The surface this binder covered was a patch of greasy side chains and accessible backbone, spread over helices and neighboring loops of the ribonuclease VapC from a Chloroflexota bacterium. The binder was a helical miniprotein of 76 residues. Every structure and outcome I describe came from a model, so experiments could tell a different story.

The target sequence was: MILLDTDVVVDCLRGLPAADVWLRESADQMFAIPGIVAMELIVGCRDKADLQRTQAFISLFDVIWPEAPEIKRAFDLLVAYRLQFGVSIPDCIVAAIALERGMTLYTFNLKHYRMFPGLEVREPYTRARVPEK

The starting binder was: MLNQVRKQFIILWQAQSRSKKARKEAYDELLEEIRKLIEKSGDKEKFIELFEYLMKQWPKDDDVYKLAKELYEELQ

Predicted structure:
Amino acid sequence: MILLDTDVVVDCLRGLPAADVWLRESADQMFAIPGIVAMELIVGCRDKADLQRTQAFISLFDVIWPEAPEIKRAFDLLVAYRLQFGVSIPDCIVAAIALERGMTLYTFNLKHYRMFPGLEVREPYTRARVPEK
Amino acid sequence: MLNQVRKQFIILWQAQSRSKKARKEAYDELLEEIRKLIEKSGDKEKFIELFEYLMKQWPKDDDVYKLAKELYEELQ
Repeated sequence: MILLDTDVVVDCLRGLPAADVWLRESADQMFAIPGIVAMELIVGCRDKADLQRTQAFISLFDVIWPEAPEIKRAFDLLVAYRLQFGVSIPDCIVAAIALERGMTLYTFNLKHYRMFPGLEVREPYTRARVPEK
Repeated sequence: MLNQVRKQFIILWQAQSRSKKARKEAYDELLEEIRKLIEKSGDKEKFIELFEYLMKQWPKDDDVYKLAKELYEELQ
């Protein structure tokens, strides 16, 4: 089970080649997006056409709306790590879902999640281009 | 099963950048694959709900809408 963070979903929505390849190569994986990530995508919409396209895209994914235990766990993560690491409410909710359900989180923001004990976090793909030597 | 069907719709969505012929072939292949998944499941209520949801979210001229509608009508 794979949980996708906002930055990965945005790459997929934009049709970035590396994201398209990764989606196809991961076809045997079960994907989900957190409800808070779906909400962040909606916040980013600028007009009605963008909103409709984004809602349609979200409809292709299994969306996990957290249950009360997951929200309570997100609160505990916020209490434990806010002062030292500045963790955000969205990141705590995403982490709590992944921890409660035993999912691997895919994101490019590894530093935002490395403080959460037991959370498995990975980047979905490496950059397709190697920097010029 | 339901997640497997969602993945077929994602593959259909990705095919939008291909030629008309390749899109048609993808559509026909995915239709048949989803039919097989529904048959193996034996539980059609969740599939009906998914197809209704996709029909609400996608424009009627989109292949996602068309595939969802065709499958929905087969389950009636």

Along the binder's first helix, N3, R6 and K7 hydrogen-bonded to the backbone of target F31, S59 and A27, respectively. Binder I10 rested on target L60 and F61, and binder W13 on target C12, F57 and L60. Binder Y53, L54, Q57 and W58 gathered around target A56, S59 and L60. Each mutant was built from the best design so far, the incumbent, and compared with it. Replacements always refer to the binder.

Honestly, the V64A mutant looked like a big step backward in predicted affinity. This valine, in the fourth helix, had only grazed target L60, and the mutant could not be placed reliably. So faint a contact hardly explains the loss; perhaps the valine supported the binder's own fold.

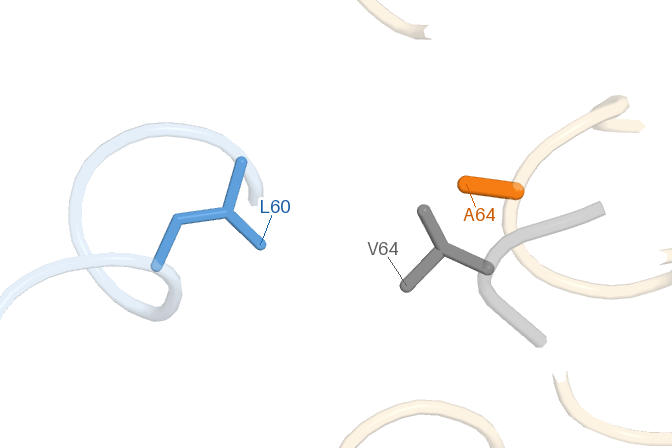
V64A is shown beside target L60, with the old side chain gray, the new one orange and target residues blue, as in every close-up. Dashes in these pictures mark polar contacts in a single prediction; the text goes by what most predictions agree on, which may be fewer bonds.

Predicted affinity after W13S/Y53F/W58Y stood far below the incumbent's, and no trustworthy pose emerged. Both tryptophans had covered hydrophobic target surface, and loop residue W58 had also hydrogen-bonded to target A56 and S59. Serine offers little to bury, but the three replacements could not be judged separately.

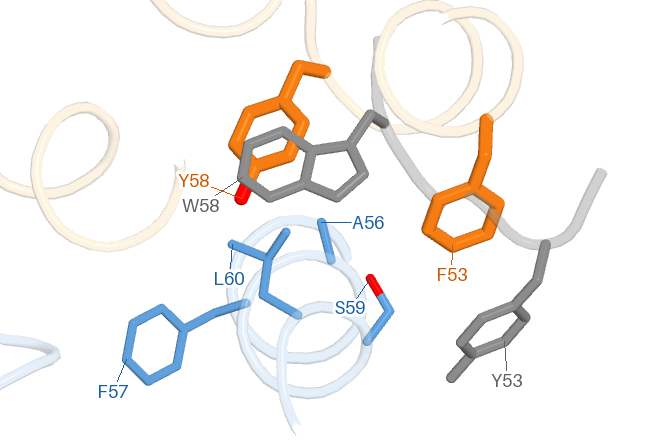
W58Y and Y53F are shown with target A56, F57, S59 and L60.

Against the incumbent, N3L/R6F/Q14K/Q57G lost heavily on predicted affinity. Here too, the binding arrangement was uncertain. Leucine and phenylalanine side chains cannot make the hydrogen bonds that N3 and R6 had offered the target backbone, and glycine tends to loosen a helix. Any of these could have contributed.

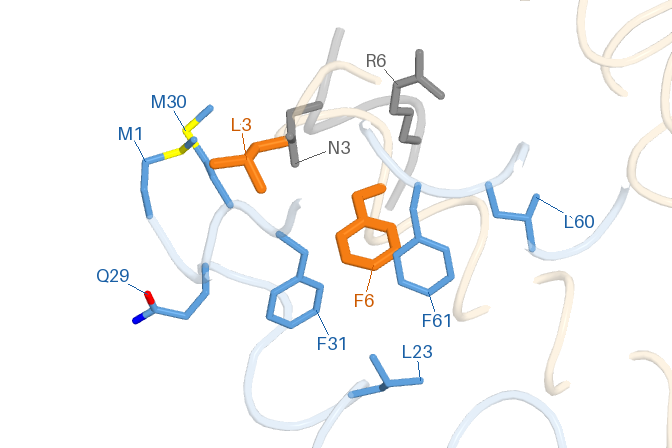
N3L and R6F, with the mutant laid onto the earlier pose, are shown near target M30, F31, L60 and F61.

With Q14M, the binder's predicted affinity rose. The glutamine, in the first helix, had merely brushed target D20, L23 and R24, whereas methionine settled against target C12, G15, A19 and D20. A flexible, nonpolar side chain apparently filled a spot that the amide had left underused. Binder N3 also gained a hydrogen bond to target D62, and this mutant became the incumbent.

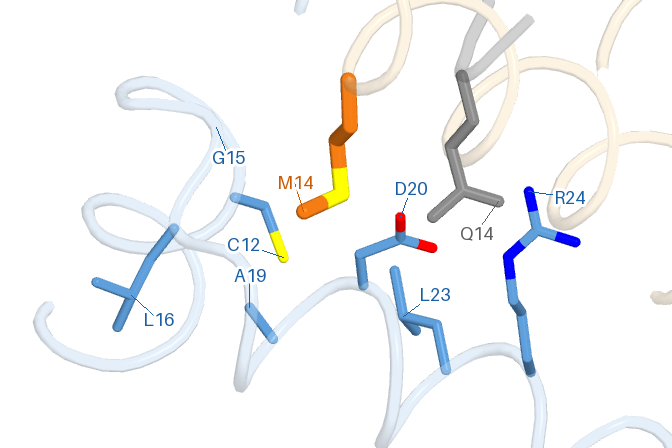
Q14M is shown among target C12, G15, A19, D20, L23 and R24.

Frankly, Q57M looked like a wash in the predictions. At this third-helix position, methionine extended the glutamine's contact with target S59 to Q55 and A56. Elsewhere, though, contacts disappeared, including the salt bridge from binder E29 to target R24. The glutamine stayed.

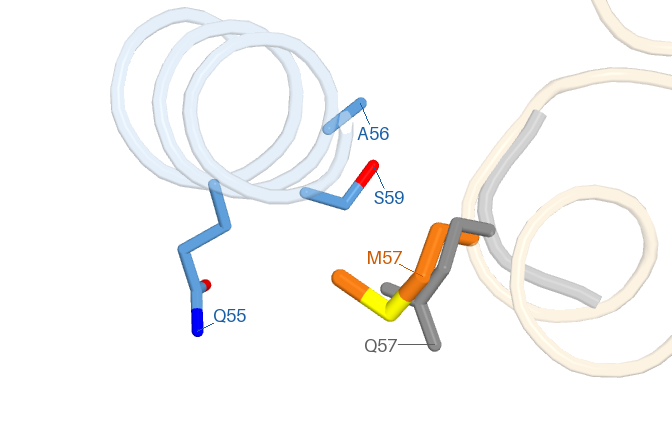
Q57M is shown beside target Q55, A56 and S59.

Modelled affinity after I10R fell far short of the incumbent's. Arginine touched the same target residues as isoleucine, F31, L60 and F61, and even hydrogen-bonded to the L60 backbone. But it brought a charge into a greasy cluster, a likely penalty, and binder N3 lost its bonds to target F31 and D62.

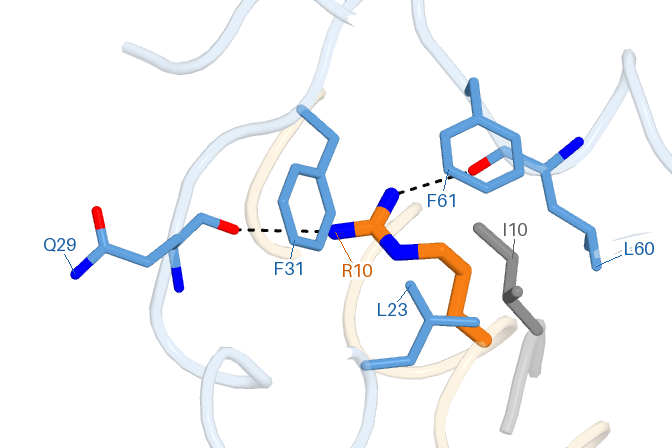
I10R is shown against target L23, F31, L60 and F61.

Set against the incumbent, Y53R lost on computed affinity. The tyrosine had leaned on target S59 from the third helix, while arginine found no lasting partner. Binder W58 also lost its bond to the backbone of target A56. The ring may have helped seat this edge of the interface.

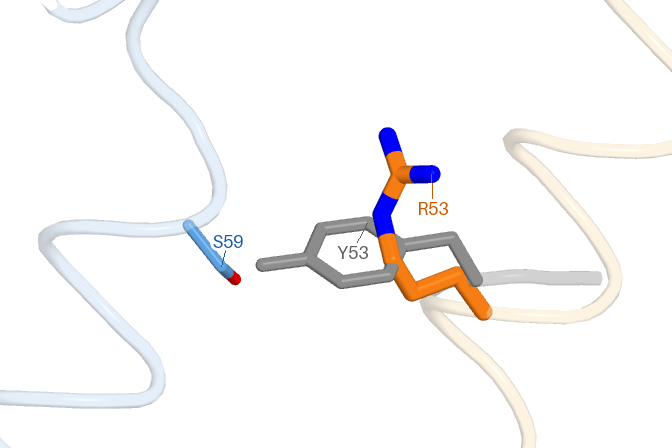
Y53R is shown beside target S59.

With W13F, the expected affinity went up. In the incumbent, the tryptophan had lain against target L13, R53 and F57; phenylalanine kept L13 and F57 and reached L60. Binder R6 and K7 gained bonds to the backbone of target L60 and A27, suggesting that the smaller ring let the first helix sit better. W13F joined Q14M in the incumbent.

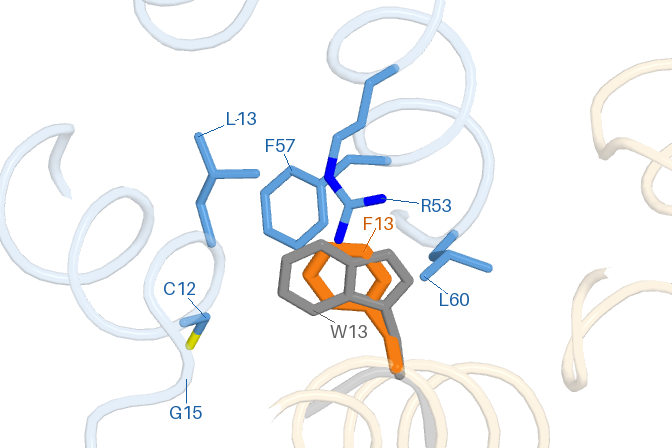
W13F is shown with target L13, R53, F57 and L60.

The I10V mutant looked like a draw in the model. Valine preserved the packing on target F31, L60 and F61 and added L23, while the bonds just gained by binder R6 and K7 slipped away. Either branched hydrophobic residue seemed acceptable, and the incumbent kept isoleucine.

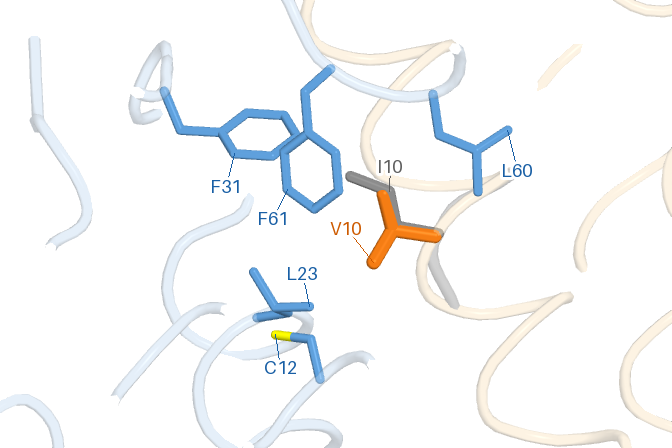
I10V is shown among target L23, F31, L60 and F61.

Computed affinity after N3Y/K7V/F13I sat well below the incumbent's. Binder N3 had bonded to target F31 and D62, and K7 to the backbone of target S26, A27 and Q29; neither successor held a stable contact. The pose shifted, I13 landed on target F31, F57, L60 and F61, and binder R6 lost backbone bonds. Losing polar anchors was a plausible cause, though none was tested alone.

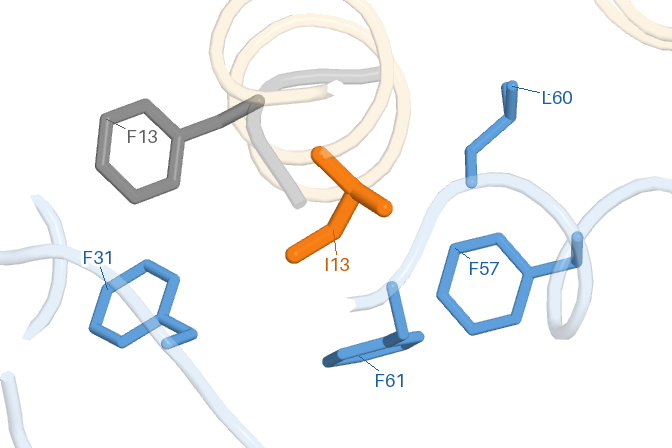
F13I, with the old binder laid onto the new pose, is shown near target F31, F57, L60 and F61.

Against the incumbent, N3D/R6Q/I11M lost badly on predicted affinity. Aspartate at position 3 retained only the contact with target M30. Glutamine at 6 still bonded to target backbone but gave up the salt bridge to target D62, while methionine at 11 touched target L23 and R24 as isoleucine had. Adding a negative charge and removing a positive one near D62 probably hurt.

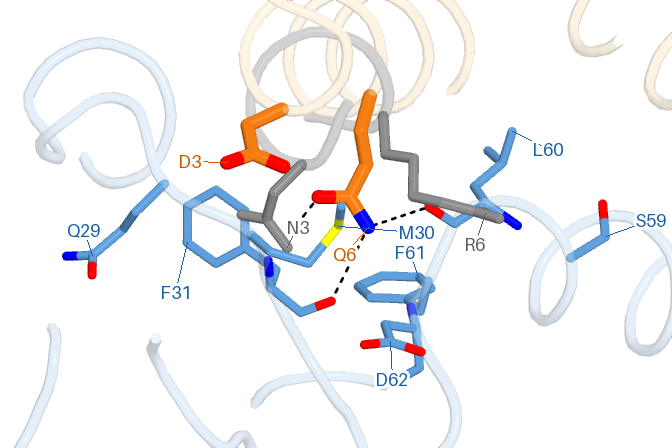
R6Q and N3D are shown with target M30, F31, L60 and D62.

With K7R/I10V/L30S, modelled affinity climbed. Lysine had bonded to the backbone of target S26, A27 and Q29; arginine bonded to that of L23, S26 and Q29, and to the S26 side chain too. Valine again added target L23, and binder position 30, in the second helix, stayed off the interface. Since I10V alone had tied, arginine's branching hydrogen-bond donors were an attractive explanation, though unproven. All three replacements went forward.

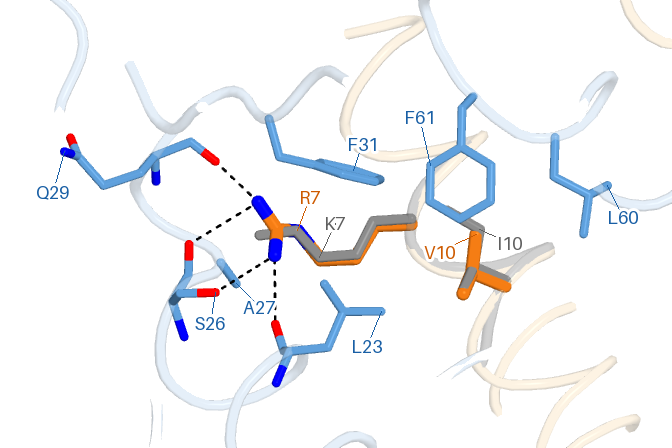
K7R and I10V are shown with target L23, S26, A27, Q29, F31 and L60.

Honestly, R7F/F13L/M14Y looked like a major setback in predicted binding. No dependable pose was found. The mutant gave up the arginine's hydrogen bonds and the ring lying on target L13, F57 and L60, and put a rigid tyrosine where methionine had nestled by target G15 and A19. I could not single out a culprit.

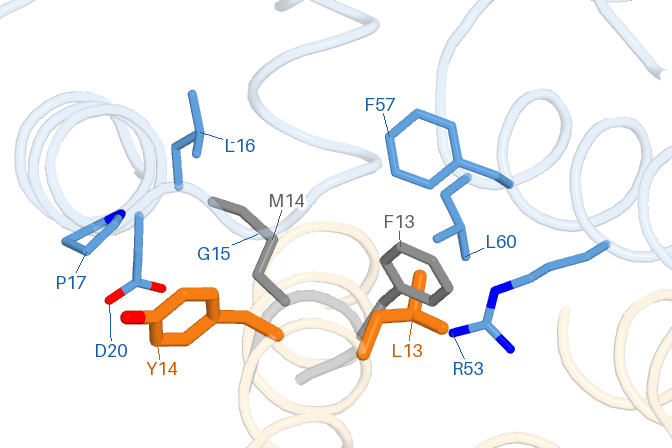
M14Y and F13L are shown near target G15, D20, F57 and L60.

Expected affinity after V10W/Y53N/W58L stood far beneath the incumbent's. Tryptophan at 10 reached target L4, C12 and F57, asparagine at 53 bonded to target S59, and leucine at 58 touched target R53 and A56 without the old hydrogen bonds. Binder N3 again lost its hold on target F31 and D62. The bulk at 10 may have displaced the helix, although the other replacements clouded that reading.

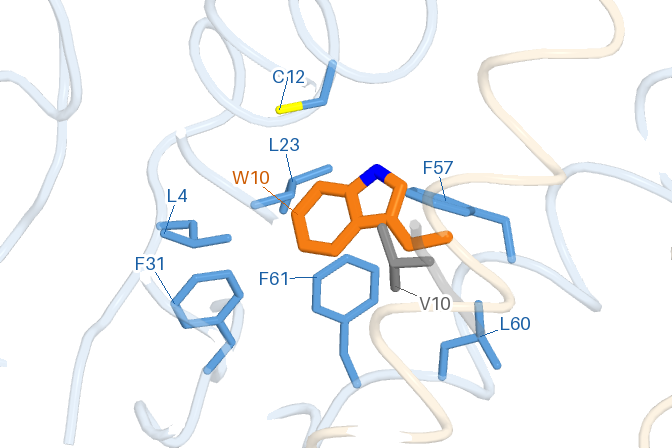
V10W is shown among target L4, C12, L23, F31, F57 and F61.

Next to the incumbent, I11W lost on modelled affinity. Isoleucine had touched target R24 from the first helix, and tryptophan touched both L23 and R24. The contacts did not explain the decline, but extra bulk evidently bought nothing here.

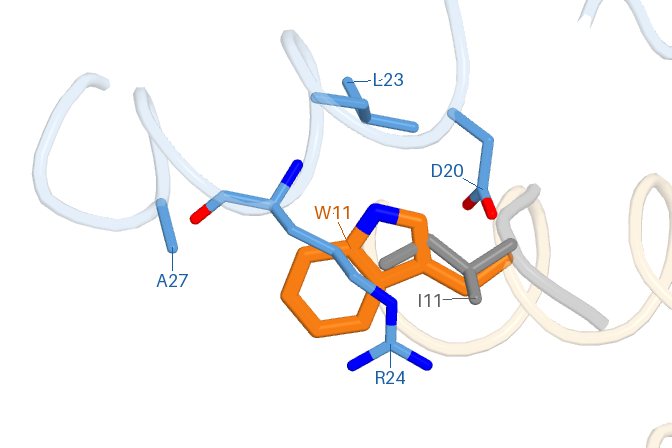
I11W is shown beside target D20, L23, R24 and A27.

With R7I/K24Q/K40M/W58F, predicted affinity stayed about where it was. Isoleucine at 7 kept the packing on target A27 and F31, and phenylalanine at 58 kept target A56 and L60, but both shed their predecessors' hydrogen bonds. Binder positions 24 and 40 remained away from the target, and binder L54 moved from target S59 to L60. Those bonds were apparently dispensable in this combination, or their loss was offset. The incumbent stood.

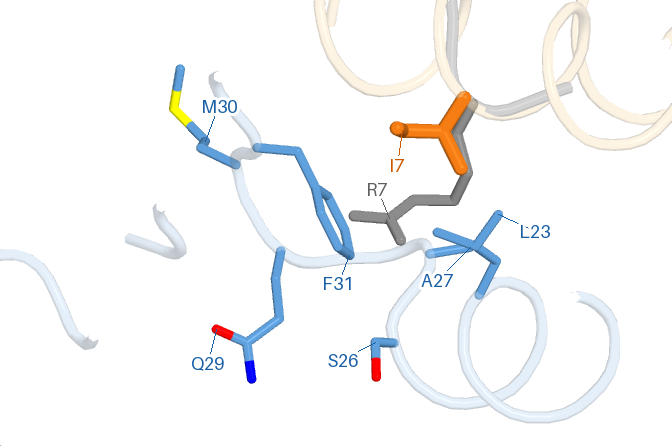
R7I is shown with target L23, S26, A27, Q29 and F31.

Q57M, tried on this newer incumbent, looked like a wash in the predictions. Methionine once more added target Q55 and A56 to the contact with S59, this time with no losses elsewhere. Covering more of this rather polar rim seemed to be worth little, and glutamine remained.

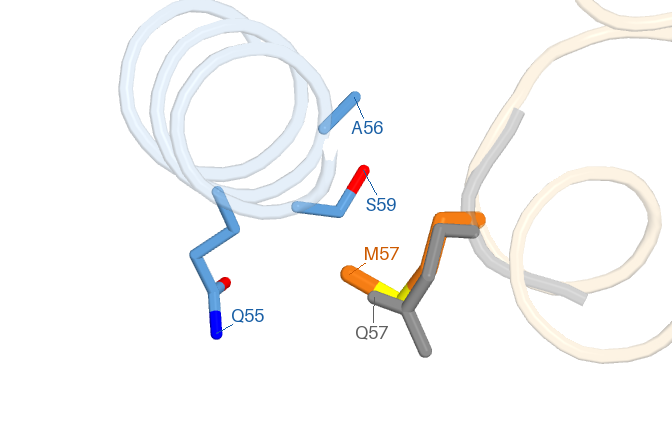
Q57M is shown against target Q55, A56 and S59.

Predicted affinity after Q4N/V5A/W58F/V64H stood above the incumbent's. Asparagine at 4 preserved the bond to the backbone of target A27, and position 5 stayed out of contact. Phenylalanine at 58 lay on target A56 and L60, giving up tryptophan's hydrogen bonds, while histidine at 64 pressed against L60, which valine had only skimmed. Binder F9 and L54 also closed in on that leucine. Burying it more fully may explain the gain, though no single replacement could claim it. All four were kept.

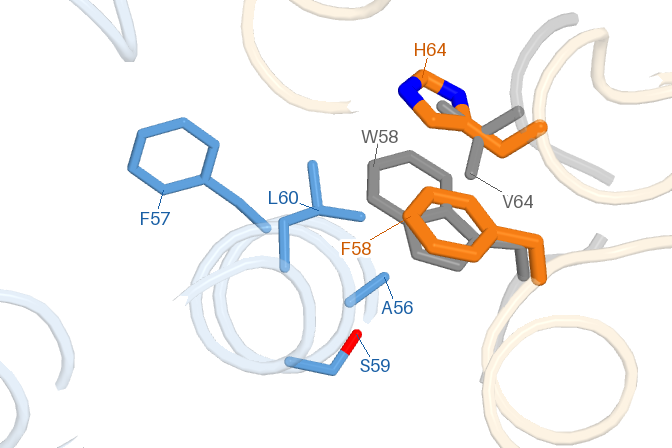
W58F and V64H are shown around target A56, F57, S59 and L60.

Against the incumbent, N4Q/R7I/G42D/Y53L lost on computed affinity. Glutamine at 4 bonded to the backbone of target D28 instead of A27, isoleucine at 7 kept its packing without hydrogen bonds, and loop position 42 stayed clear of the target. Leucine at 53 scarcely reached target S59, and binder F9 and V10 lost hydrophobic contacts. R7I had appeared in a tie and Y53R had lost alone, so I suspected the missing tyrosine, without proof.

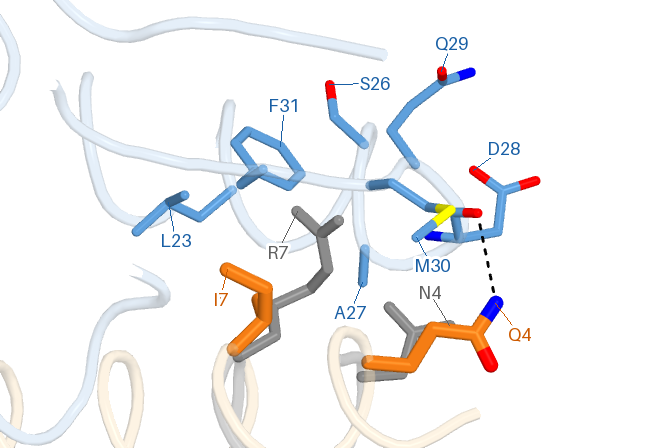
R7I and N4Q are shown near target L23, S26, A27, D28, Q29 and F31.

The best design overall was therefore the Q4N/V5A/W58F/V64H mutant, which also carried Q14M, W13F and K7R/I10V/L30S. It had a confidently modelled interface and was predicted to bind far better than the start.

Its sequence was: MLNNARRQFVILFMAQSRSKKARKEAYDESLEEIRKLIEKSGDKEKFIELFEYLMKQFPKDDDHYKLAKELYEELQ

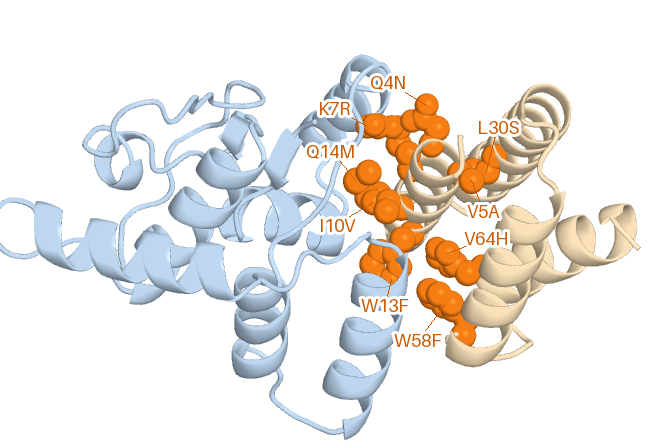
The whole final complex is shown with the target pale blue, the binder pale orange and the side chains that differ from the start as orange spheres.

So what did this target want? The predictions favored a first helix with well-fitted nonpolar side chains: valine or isoleucine at binder position 10 against target F31, L60 and F61, phenylalanine at 13 against target L13, F57 and L60, and methionine at 14 by target C12, G15 and A19. The last two each earned their place as single replacements.

Beside that core, they favored hydrogen-bond donors facing the target backbone. Binder N3 and R6 served this role and also engaged target D62, and every mutant that replaced either fared much worse, though always with other changes. Arginine at 7 suited the backbone around target S26, but isoleucine was tolerated in one combination. On the other flank, the favored arrangement put binder Y53 on target S59 and surrounded target L60 with binder F9, L54, F58 and H64.

The predictions argued against arginine at binder position 10 or 53, tryptophan at 11 and alanine at 64, and they were indifferent to methionine at 57. Touching more of the target was not enough; the favored side chains matched the size and polarity of the surface they covered.